# A helical minibinder against a HEAT repeat domain-containing protein

A tryptophan stands at one end of the binding site on this HEAT repeat domain-containing protein. From there, the surface runs past several acidic side chains to a patch around a cysteine. The structures and binding outcomes described here are all predictions, with no affinity measurements behind them.

Target: MEETEGAEHAADVDDVERTEDLTEQALRGSIADADSPDWSVRAAAGRRLAAAPRIEGVTDVLHRLLLDAQDTGVTSDTAVTLLARRDLAGLRAVLAARAVASDQGTADQLAAELDCDPRWATGVDADSLIAQLRTLTSDKDPDVRNEALLRLASLR

Starting binder: LRELMTDSEKHLLDRFERRLRIAREALRQGIAPEIVARLIRTIEKGYEKFLERIRRRARRDAQ

Folding the sequences together gives this model.
Amino acid sequence: MEETEGAEHAADVDDVERTEDLTEQALRGSIADADSPDWSVRAAAGRRLAAAPRIEGVTDVLHRLLLDAQDTGVTSDTAVTLLARRDLAGLRAVLAARAVASDQGTADQLAAELDCDPRWATGVDADSLIAQLRTLTSDKDPDVRNEALLRLASLR
Amino acid sequence: LRELMTDSEKHLLDRFERRLRIAREALRQGIAPEIVARLIRTIEKGYEKFLERIRRRARRDAQ
């Protein structure tokens, strides 16, 4: 019953419902894509999920993509997009992954993305990033605290 | 060495090269030169580690 007869009224309701359905469908699709065997599909999922207005509902999926066992390209795209948010949630997610990364390639890639954040290129943006790191030295997660401290120490 | 890379590795190579280009431009503009110089060294270090991983994988595949 996807066809409706004739009402501007029905079309308006369908547009609102369609917009919400597409947003939810996109979220579900990105979560499903995060498990794809194809690295480029997983990387695209990482970019979409990391760019979401709020990431609190998908932090576990993002963590898995940051620690992708098969491909540091997935790690890199997800981390870059999280850092591009310029907020605490994105930075925290990358630090949490770096703190627990056991694969040397993954650990090195996460560290490189943190060090290569474009915010380091201007004093104003670098000060903002440093303030975020300082905030995270008091985070509830000791792994996040420790990684934030290490990053601040490397700035000397 | 590019002929030995997977598509994912080529993607990462392009990202390293883009990041290096951006950092070098910031240095040329005089933006925070001590910080940007450290950033360039960090990018170069990551790039060398990445190439080492590819060389090691290529050697294993050849055996």

The binder has 63 residues and lays two helices against the target. Each design is made from the best design so far and compared with it.

## The W39 end and the C116 patch

The first design combines H11E and R38Q. H11, on binder helix 1, rests against target W39 and hydrogen-bonds to target D77, while R38, on helix 2, only grazes target L155. For this variant, predicted binding deteriorates. No reliable pose emerges. Glutamate may be repelled by D77, though the two changes cannot be separated.

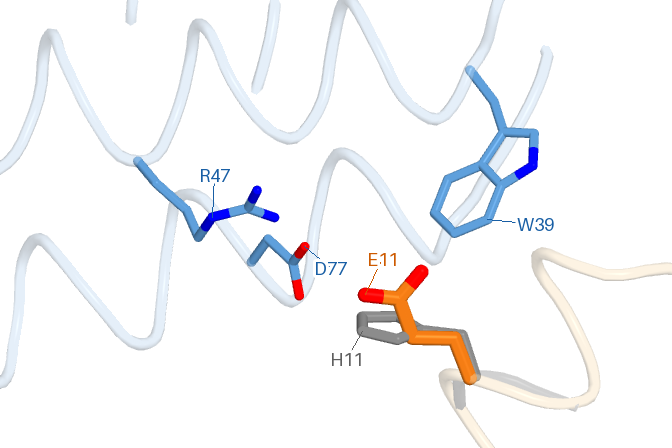
H11E overlaid on the earlier pose, with the old side chain gray, the new one orange, and target W39, R47 and D77 blue. Only one of the repeated predictions is pictured each time, with dashes for its possible hydrogen bonds; the text goes by what most predictions agree on, which may be fewer bonds.

I43R changes a helix 2 isoleucine that lies against target C116. In a word, the prediction is worse. The arginine cannot be placed with confidence, but a long, charged side chain is probably a poor substitute at a nonpolar contact.

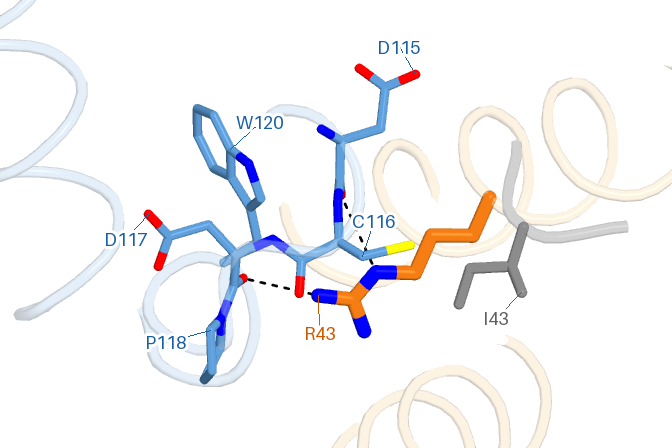
I43R with target D115, C116, D117, P118 and W120.

S8T adds a methyl group to a helix 1 serine that touches target W39 and hydrogen-bonds to target D71. With S8T, the binder is predicted to hold the target less tightly. Its pose is uncertain. Threonine keeps the hydroxyl, so the trouble may be crowding from the extra branch.

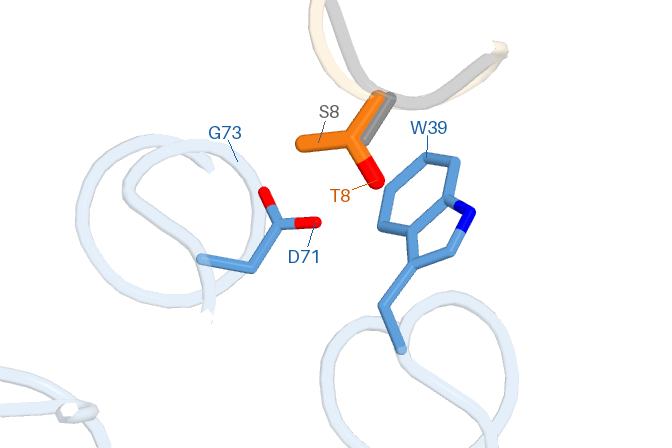
S8T overlaid on the earlier pose, with target W39, D71 and G73.

I35Y puts an aromatic ring on helix 2, where isoleucine contacts target W120. For the I35Y variant, modelled binding weakens. There is no dependable structure to inspect, but tyrosine may be too large for the space.

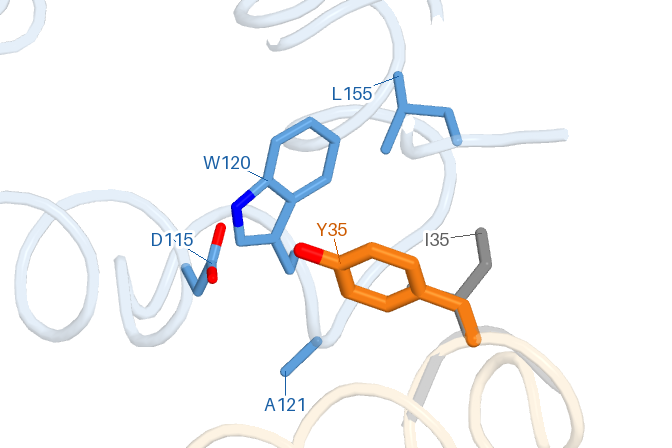
I35Y overlaid on the earlier pose, with target D115, W120, A121 and L155.

H11Q replaces the binder's histidine beside target W39 and D77 with an amide. The computed outcome, in a word, is worse. The geometry is unresolved. Glutamine can still donate a hydrogen bond, which suggests that histidine's flat ring also matters.

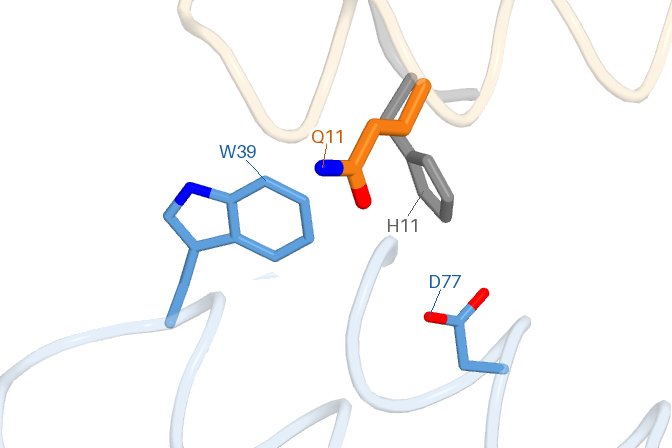
H11Q overlaid on the earlier pose, with target W39 and D77.

The next design pairs H11L, at the same contact with W39 and D77, with L39K, where the binder's leucine lies against target C116 and W120. With both changes, the binder appears in the model to bind less tightly, and it finds no convincing pose. Losing the hydrogen bond at position 11 or bringing a charge into the nonpolar patch could each be responsible.

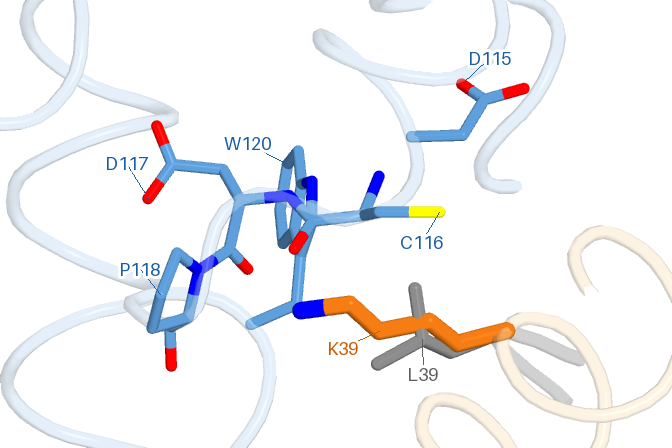
L39K overlaid on the earlier pose, with target residues including C116, P118 and W120.

H11K swaps the histidine next to target W39 and D77 for a positively charged side chain. For this variant, binding is expected to deteriorate. The lysine's placement is unclear, but a charge complementary to D77 seems insufficient to replace a compact ring that both packs and hydrogen-bonds. The starting binder remains the best design so far.

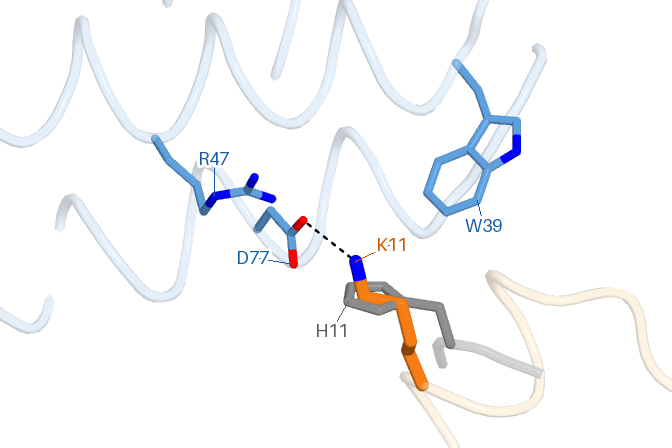
H11K with target W39, R47 and D77.

## The acidic middle and the A121 edge

R15K and V36M come together. Binder R15 forms a salt bridge with target D77, hydrogen-bonds to S76 and leans on V80, while binder V36 just brushes target A121. Summed up in a word, the prediction is better, and both changes are carried forward.

K15 keeps the links to S76 and D77 but gives up V80, and the longer M36 settles against A121. Elsewhere, binder D7, S8 and L12 gain packing with target W39, D71 and Q109, respectively. Methionine's reach is a plausible cause, although this design isolates neither change.

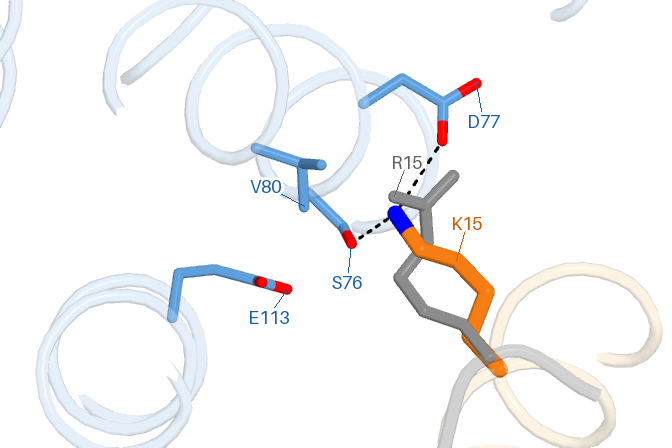
R15K with target S76, D77, V80 and E113.

A32Q changes a binder loop residue with no lasting target contact, and K49E reverses the charge of a helix 2 lysine paired with target D108. With these changes, the binder is predicted to bind far less tightly. No trustworthy pose results. Repulsion between E49 and D108 is a reasonable guess, but the loop change may contribute.

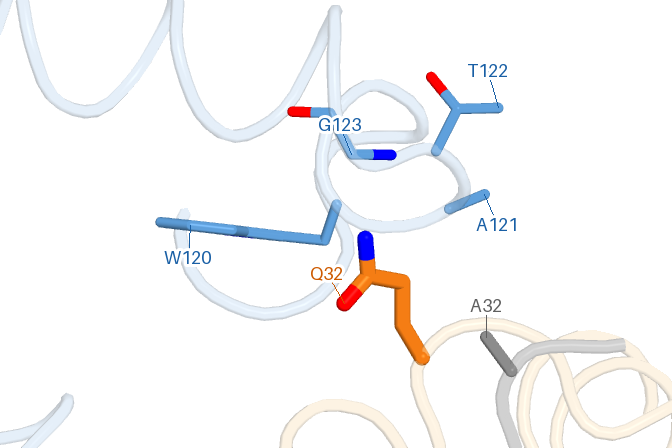
A32Q with target W120, A121, T122 and G123.

I35V shortens a binder side chain that by now makes only glancing contact with target W120. For the I35V variant, predicted binding improves greatly, and this becomes the best design so far.

V35 sits against target A121, which binder M36 no longer packs against. On helix 1, K15 gains a salt bridge to target E113, and R19 leaves target C116 to pair with D117. The smaller side chain may let the binder settle differently, helping contacts well away from the change.

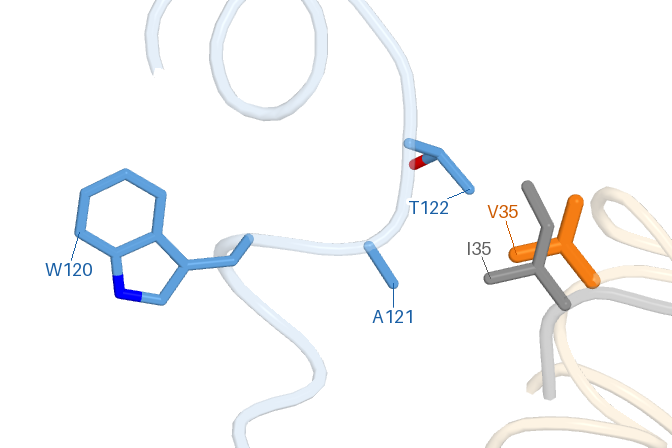
I35V with target W120, A121 and T122.

## Around D115, P118 and D77

T42I replaces a small, polar helix 2 residue that rests on target D115. The short verdict on modelled binding is far worse. I42 still touches D115, but binder S8 loses its hydrogen bond to target D71, K15 its salt bridge to E113, and R19 its packing against D117. A larger hydrophobic group probably sits poorly beside the aspartate and shifts the binder.

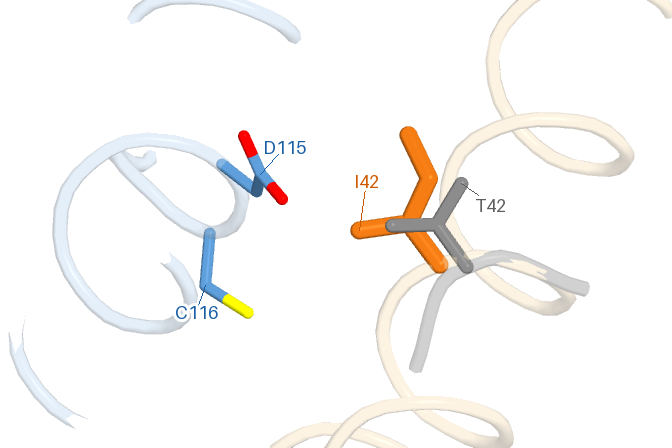
T42I with target D115 and C116.

K15R is next combined with L39I. Binder K15 interacts with target S76, D77 and E113, and binder L39 now lies against target C116 and P118. With this pair, the binder is expected to bind much less tightly.

R15 keeps S76 and D77 and trades E113 for V80. I39 contacts target W120 in place of C116 and P118, while binder R19 moves from D117 and P118 to C116. Isoleucine branches closer to the backbone than leucine and may fit the patch poorly, though this design alone cannot assign the loss.

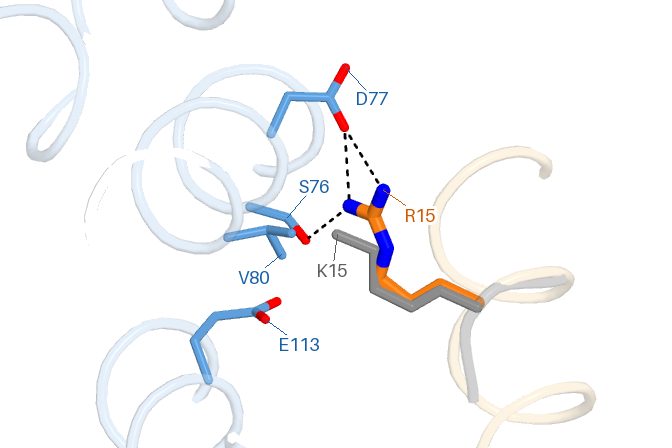
K15R with target S76, D77, V80 and E113.

H11I and L39Y alter both helices, replacing the histidine at target W39 and D77 and the leucine at target C116 and P118. For this variant, computed binding deteriorates sharply, leaving no reliable view of the contacts. Isoleucine's side chain cannot hydrogen-bond to D77, and tyrosine may overfill the leucine's space. Either could account for the result.

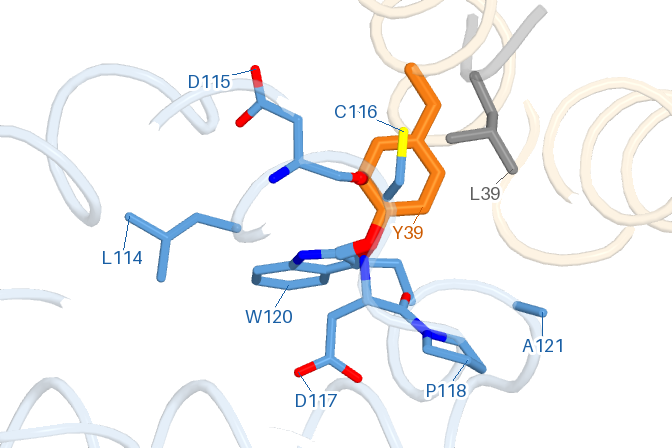
L39Y with target residues including C116, P118 and W120.

H11M offers a flexible, nonpolar side chain where histidine meets target W39 and D77. Put briefly, the prediction is far worse. The pose is again uncertain. Methionine could in principle lie against tryptophan, but it has neither the ring nor the hydrogen-bond donor that this position seems to need.

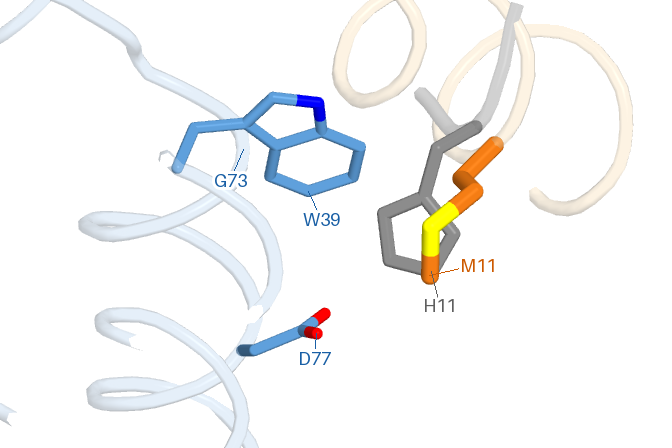
H11M overlaid on the earlier pose, with target W39, G73 and D77.

K15R on its own replaces the lysine that links to target S76, D77 and E113. With K15R, the binder is predicted to bind more tightly, and the change is kept.

R15 holds S76 and D77 and adds packing against V80, while giving up E113. Binder R19 regains target C116, although S8 loses a hydrogen bond to the backbone of target G73 and K49 loses its salt bridge to D108. Arginine's broad guanidinium group may combine polar bonding and packing better than lysine does here. This result points to L39I as the harmful partner in the K15R and L39I pair. It also hints that V36M drove the gain seen alongside R15K, though position 35 has changed in between.

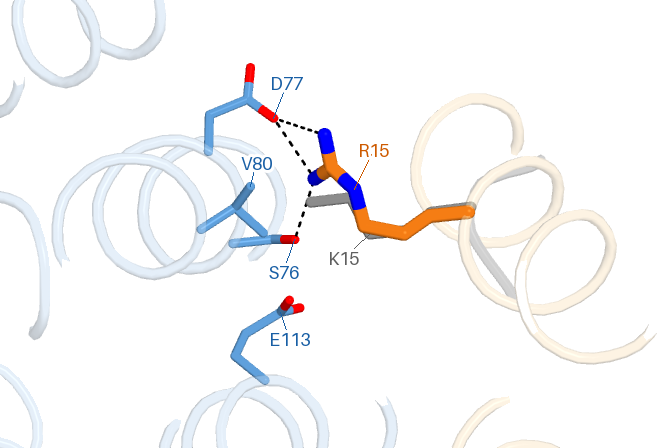
K15R with target S76, D77, V80 and E113.

## The ends of helix 2

V35I enlarges the binder's valine against target A121, and E52D shortens a helix 2 residue with no consistent target contact. For this variant, predicted binding is about unchanged, so neither change is kept. I35 touches target A121 and T122, and D52 still has no regular partner. The contacts do not explain why isoleucine is tolerated here when I35V earlier brings such a large gain. The different residues at positions 15 and 52 may play a part.

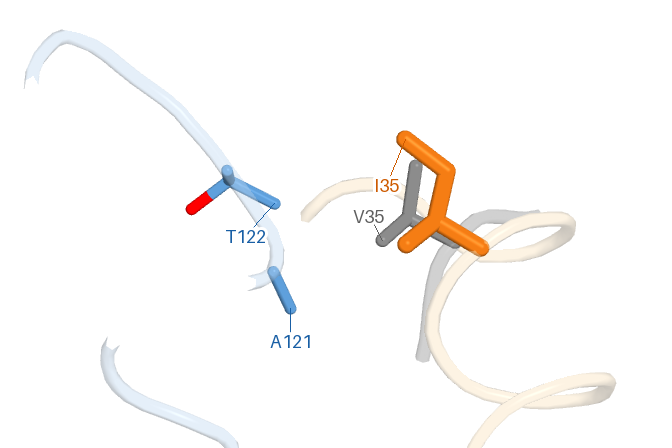
V35I with target A121 and T122.

## The whole interface

The best design overall carries I35V and V36M, with position 15 back to its starting arginine. Its interface is modelled with confidence, and its predicted binding is far better than that of the starting binder.

Final binder: LRELMTDSEKHLLDRFERRLRIAREALRQGIAPEVMARLIRTIEKGYEKFLERIRRRARRDAQ

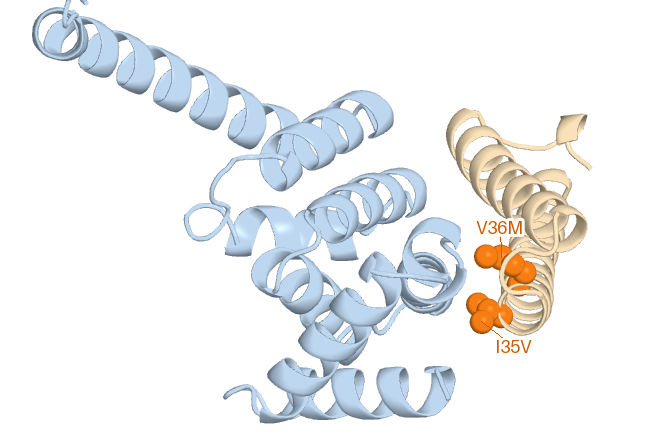
The final complex, with the target pale blue, the binder pale orange, and the changed side chains V35 and M36 as orange spheres.

On binder helix 1, the predictions favor closely fitted polar residues: a small serine at 8 for target D71 and W39, histidine at 11 for W39 and D77, and arginine at 15 for S76, D77 and V80. Binder L12, F16 and I22 add nonpolar packing, and R19 pairs with target E113, though these positions are not varied.

On helix 2, they favor leucine at 39 and isoleucine at 43 around target C116, threonine at 42 beside D115, and a compact aliphatic residue at 35 against A121. Methionine at 36 is less firmly supported. Positive charge appears to suit the area near target D108, which binder R53 engages in the final design.

The changes to avoid, on these predictions, are replacing the binder's H11, adding a branch near the backbone at 8 or 39, placing a large ring at 35, putting a bulkier hydrophobic residue at 42, and introducing a long, charged side chain at 43. Paired changes also cast doubt on lysine or tyrosine at 39 and on an acidic residue at 49.